# Antibody Fv edits against a helix-turn-helix transcriptional regulator

Target, a helix-turn-helix transcriptional regulator from Gammaproteobacteria: MVHISFSRNFKSANGISFNTWLINARLNQSLELLESTNLAVTEVSEKAGFSSEQIYRKHFVQKYGIAPKAWKKMFKSKSTR

Starting Fv, with heavy and light chains each numbered sequentially: VH: QVQLVQSGAEVKKPGSSVKVSCKASGGSISRFGISWVRQAPGQGLEWMGWIFPSVDETNYAQKFQGRVIITADESSNTAYMELNSLKSEDTAVYYCAKFDLRYFPLRGGDGHGGLDIWGQGTMVTVSS VL: DIVLTQTPLSLPVSLGDQASISCRSSQSLLTFFGNNQLHWYLQKPGQSPKLLIYKASNRASGVPDRFSGSGSGTDFTLKISRVEAEDLGVYFCSQQLYFTPLTFGAGTKLELK

The predicted pose of the binder on its target:
């Protein structure tokens, strides 16, 4: 009863499940790491809170439409122009 | 001030291929992305794919996966779209269009503000 | 793919009328950074589409201030305060949420009564 109540209340208030919200937050945090650091994608996935790089990549592609490596190549800051 | 000029109209037989060119001027294609969009006569707009030449990344609409090849030649400042195994339903005007990725250091904008410059279109007619 | 539903599909007007076009998205176009990835284009007869409004509410260069865009998330509106002859044509909404497949609405034809 209590656990069902939390999940229903969260989705009603937020329009998406808590799990979906959490995945989105982790993916969003990973964008800063990809853009601002030299961390490998494996390290980015760990720091963003994913259990494996494979899981991270699947969710990232589903949400952003390109792989984390591609995002890094397109948007990573460079010290010189 | 960027301009996109496309190759001329083509008439093709079913089963053949077409390769449309999109030459940029007033700016380097290494600084922006190119999307390809088609429009069948009297119909709406259909996205086919994009290329970001500076990092050689492409993405294709699922409908065209396996039939479309999008490439770019930075030395000639030209993007290309090749569509294979043509059918009569591929009869359309094919457009190239530019999108910019804004510098994206840490947070903020999502990279681009739409397809801001379009080529004049290339009519491809597929008839037996 | 994200579906965009435009209403109306045909909008007959008199010159000087106010016009309003709706675009509804099957999922939110609002990014985590607060930008709506919804754009509006005008295609005049025999011409390529031209960008009018980007990111829901920003007018592209050279677009008159009688055009305005509004909305957020899934529900968006393009308004023309006083329709002029040069405004006639087909209006498309479009989205590219990050790099997911780009999609277009079916179009709204703005035409004289």

All structures and binding outcomes here were predicted by computation, and none was measured.

## Heavy E57→T and heavy L101→Y

The candidate bearing these edits was predicted to bind better than the starting reference. Heavy E57 had rested on target A70, whereas threonine only grazed A70 and I66. Heavy 101 shifted from target M74 to F75, a plausible aromatic partner for tyrosine. Both edits were carried forward.

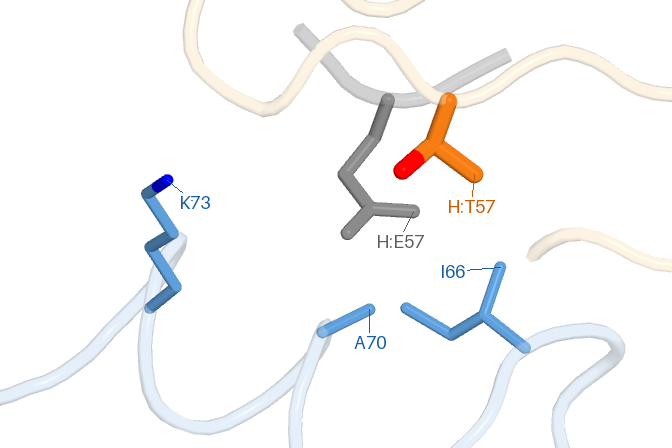
Heavy E57→T near target I66, A70 and K73, with the old side chain gray, the new one orange and target residues blue. These views use one predicted model apiece and draw its polar contacts as dashes; the discussion ignores those that don't recur across predictions.

## Heavy P105→S and light L102→T

This pair was flagged as probably tighter than the reference. Heavy P105 had lain against target E35 and W71. Serine, whose hydroxyl suits a carboxylate, hydrogen-bonded to E35 and touched target F75. Heavy L106 gained a backbone hydrogen bond to E35, and heavy Y101 reached target M74. Light 102 made no lasting contact before or after, so serine was the likelier cause. Both edits were kept.

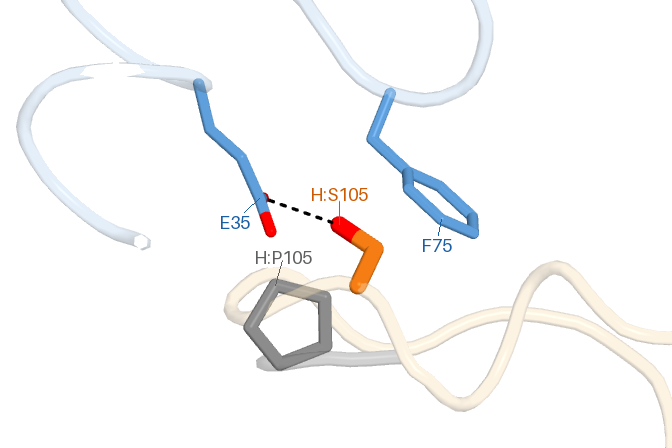
Heavy P105→S beside target E35 and F75, with the old binder laid onto the new pose.

## Heavy F52→V and heavy S105→A

Together these edits were predicted to be about neutral for binding, and neither was kept. Valine barely reached target M74, where heavy F52 had rested. Alanine retained target F75 but lost the hydrogen bond to E35. New contacts, from light Y98 to target W71 and light T100 to target Y64, may have compensated.

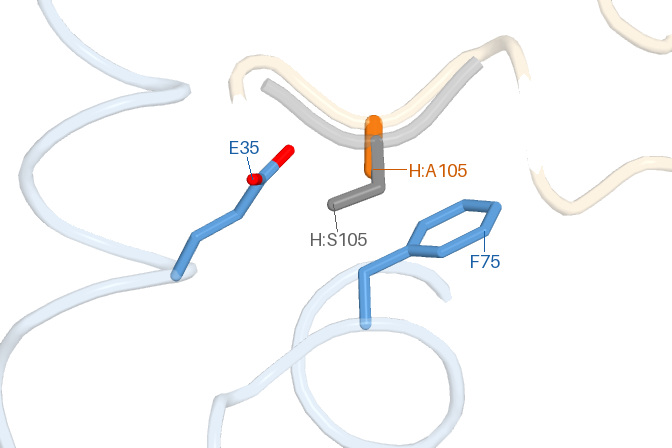
Heavy S105→A beside target E35 and F75.

## Heavy Y101→Q and light F32→W

With these edits, predicted binding dropped, and the reference stood. Glutamine kept tyrosine's contacts with target M74 and F75, while tryptophan kept target N28 and added A25. The contacts alone did not explain the drop, although a polar amide may suit M74 and F75 less well than a ring.

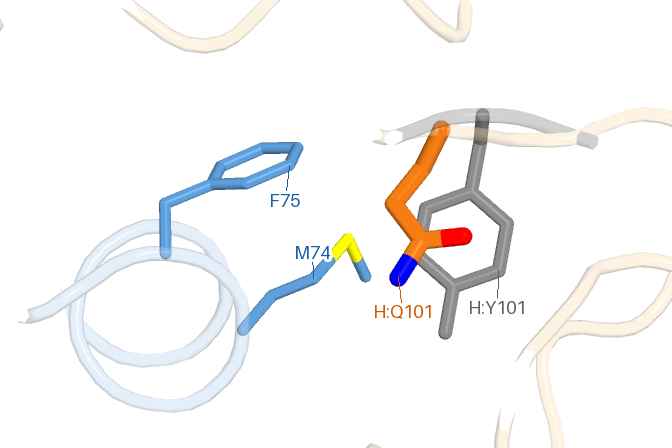
Heavy Y101→Q beside target M74 and F75.

## Heavy V55→F and light F99→L

The computed change in binding for this pair was a decrease, so it was dropped. Heavy 55 stayed against target K73 and M74 and added a backbone hydrogen bond to K73, and heavy F104 reached target W71. Light 99 kept its backbone bond to target Y64 and still touched I66 and F75, but lost G65, W71 and M74. Leucine may have been too small for this largely hydrophobic patch.

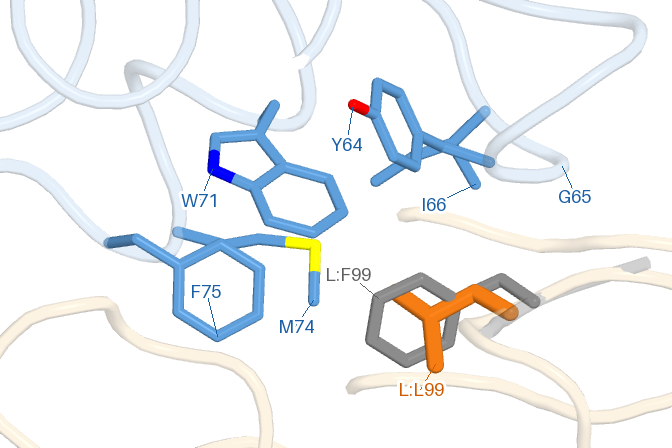
Light F99→L among target Y64, G65, I66, W71, M74 and F75.

## Heavy F52→Y and light F99→L

The Fv carrying these edits was modelled as binding worse than the reference and was set aside. Heavy 52 met target M74 with either ring. Light L99 held target Y64, I66, M74 and F75, but again lost G65 and W71. Losses with different partner edits pointed to the leucine, though it was never tried alone.

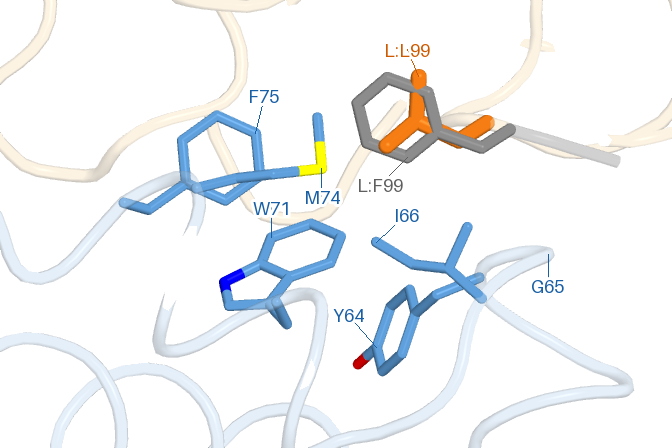
Light F99→L with target Y64, G65, I66, W71, M74 and F75.

## Heavy S105→D and light T100→Q

This candidate came out as probably looser than the reference and was not kept. Aspartate formed a salt bridge with target K78, but replaced serine's hydrogen bond to target E35 with a nearby like charge and gave up F75. Heavy L106 also lost target L31. Light 100, which had skimmed target Q62 through G65, now lay against K63 and hydrogen-bonded to its backbone. Repulsion from E35 may have outweighed the new bonds.

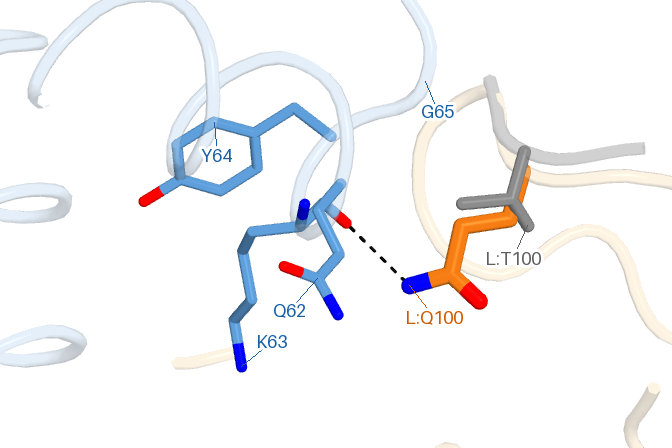
Light T100→Q beside target Q62, K63, Y64 and G65.

## Heavy Y101→L and heavy L106→A

These edits were predicted to be detrimental to binding, leaving the reference unchanged. Heavy 101 still touched target M74 and F75, and heavy F52 gained target I66. Heavy A106 kept target L31 and the backbone bond to E35, but no longer nestled against E32 and E35. Either that thinner packing or the missing ring could have been responsible.

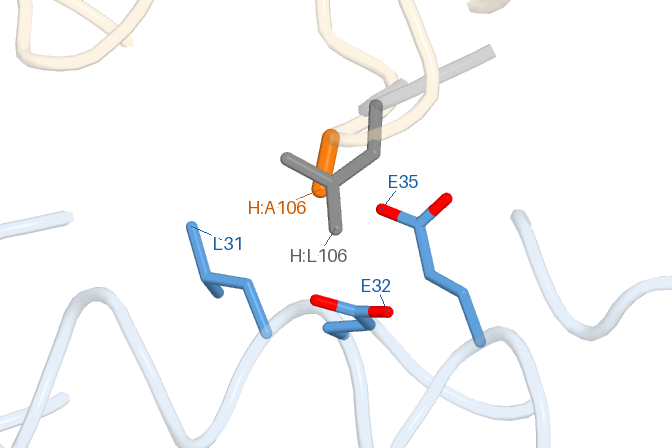
Heavy L106→A beside target L31, E32 and E35.

## Heavy V55→T and light F32→I

Given these edits, predicted binding stayed about level, and neither was adopted. Heavy 55 lost target M74 but remained against K73 and gained a backbone hydrogen bond to it. Heavy R107 also bonded to the backbone of target F75. Isoleucine met target N28 as light F32 had, suggesting that this contact did not require a ring.

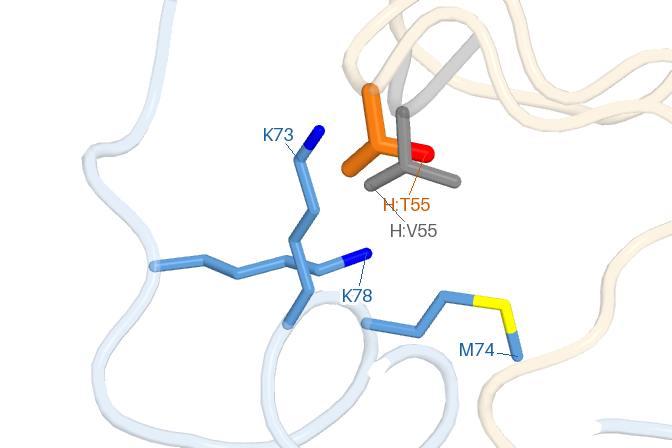
Heavy V55→T near target K73, M74 and K78.

## Light Y98→W and light F99→I

The computed effect of this pair was a large decrease in binding, and it was discarded. In the reference, light Y98 leaned on target Y64, while light F99 bonded to the Y64 backbone and covered the neighbouring hydrophobic patch. The candidate could not be placed reliably, so its contacts were unknown. Enlarging one ring and swapping the next for a branched side chain may have spoiled the fit of CDR-L3.

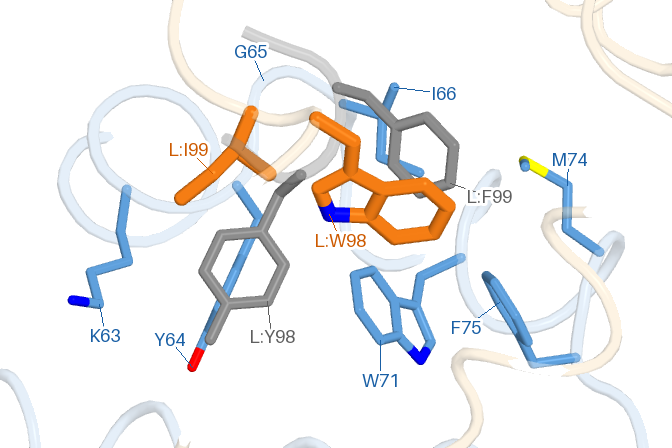
Light Y98→W and F99→I with target K63, Y64, G65, I66, W71, M74 and F75.

## Light Y98→S and light T100→Y

With these edits the Fv was predicted to bind far worse than the reference, which was retained. Serine removed the ring that had met target Y64, and tyrosine added bulk where light T100 had only brushed target Q62 through G65. No dependable pose emerged to show which mattered.

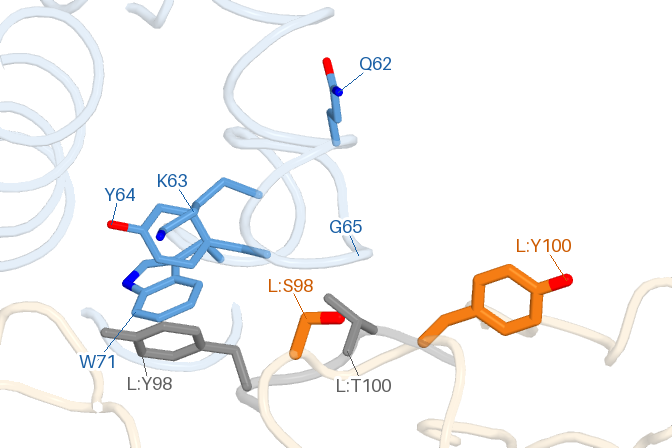
Light Y98→S and T100→Y with target Q62, K63, Y64, G65 and W71.

## Heavy Y101→S and light T100→I

This pair registered as probably looser than the reference and was dropped. The short serine kept target F75 but lost M74, and heavy L106 lost target L31. Light I100 skimmed target Q62 through G65 just as threonine had, making the heavy edit the likelier cause.

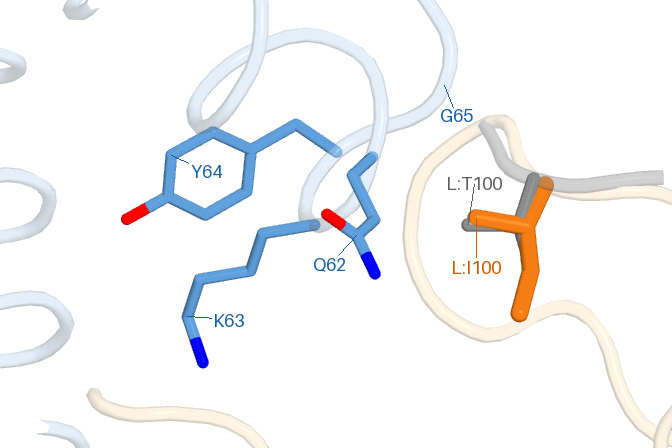
Light T100→I beside target Q62, K63, Y64 and G65.

## Light Y98→S and light T100→V

These edits were predicted to be strongly detrimental to binding, and neither was kept. Serine still touched target Y64 and added a hydrogen bond to its backbone, while valine kept threonine's faint contacts with target Q62 through G65. The contacts did not explain so large a loss, but the recurrence with light Y98→S suggested that the ring mattered.

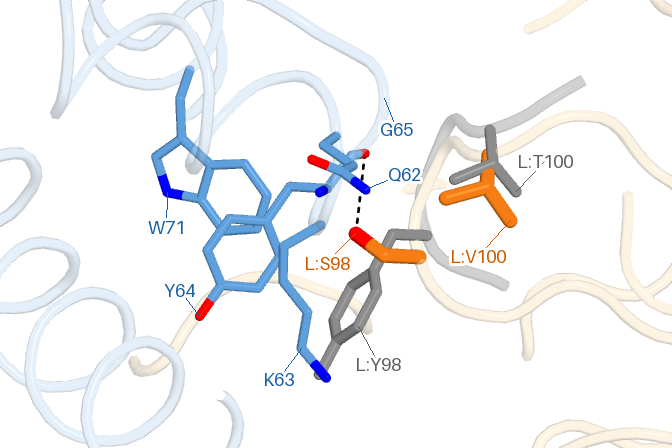
Light Y98→S and T100→V with target Q62, K63, Y64, G65 and W71.

## Heavy V55→M and heavy N59→T

With this pair, modelled binding fell, and the reference stood. Methionine kept valine's contacts with target K73 and M74 and added a backbone hydrogen bond to K73. Heavy 59 lost only a glancing contact with target G65. These changes offered no clear explanation.

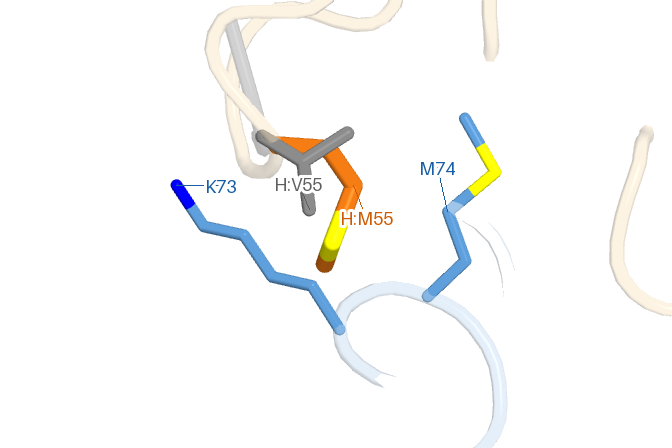
Heavy V55→M beside target K73 and M74.

## Heavy Y103→T and heavy L106→V

The computed change in binding for these edits was an increase, and both were kept. Heavy 103 had no persistent target contact in either form. Valine preserved leucine's contacts with target L31, E32 and E35, including the backbone bond. The gains lay elsewhere: heavy F104 and light Y98 reached target W71, and heavy R107 hydrogen-bonded to the backbone of target F75. The smaller side chains may have let CDR-H3 settle more closely.

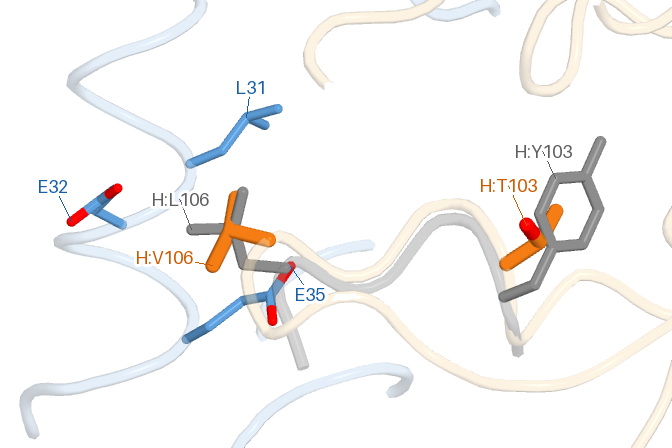
Heavy Y103→T and L106→V with target L31, E32 and E35.

## The combined edits

The best design carried heavy E57→T, L101→Y, Y103→T, P105→S and L106→V, plus light L102→T. It was predicted to bind far better than the start, with a confidently modelled interface.

Final Fv: VH: QVQLVQSGAEVKKPGSSVKVSCKASGGSISRFGISWVRQAPGQGLEWMGWIFPSVDTTNYAQKFQGRVIITADESSNTAYMELNSLKSEDTAVYYCAKFDYRTFSVRGGDGHGGLDIWGQGTMVTVSS VL: DIVLTQTPLSLPVSLGDQASISCRSSQSLLTFFGNNQLHWYLQKPGQSPKLLIYKASNRASGVPDRFSGSGSGTDFTLKISRVEAEDLGVYFCSQQLYFTPTTFGAGTKLELK

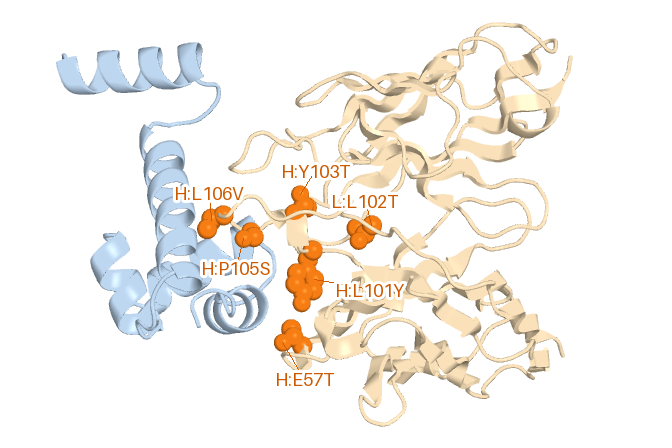
The whole final complex, with the target pale blue, the binder pale orange and side chains that differ from the start as orange spheres.

## What the predictions favored

The predictions favored aromatic side chains over target Y64, I66, W71, M74 and F75, supplied chiefly by light Y98 and F99 and heavy Y101 and F104. Heavy F52 and a compact heavy V55 added contact with target M74.

Around target E35, they favored a small uncharged residue at heavy 105, a branched hydrophobic one at heavy 106, and heavy R107, which formed a salt bridge with E35 in the final model.

Because edits came in pairs, each positional preference remained an inference. The changes to avoid appeared to be replacing light Y98, light F99 or heavy Y101, placing an acid at heavy 105, trimming heavy 106 to alanine, and possibly enlarging heavy 55. Added hydrogen bonds did not rescue candidates that lost a CDR-L3 ring.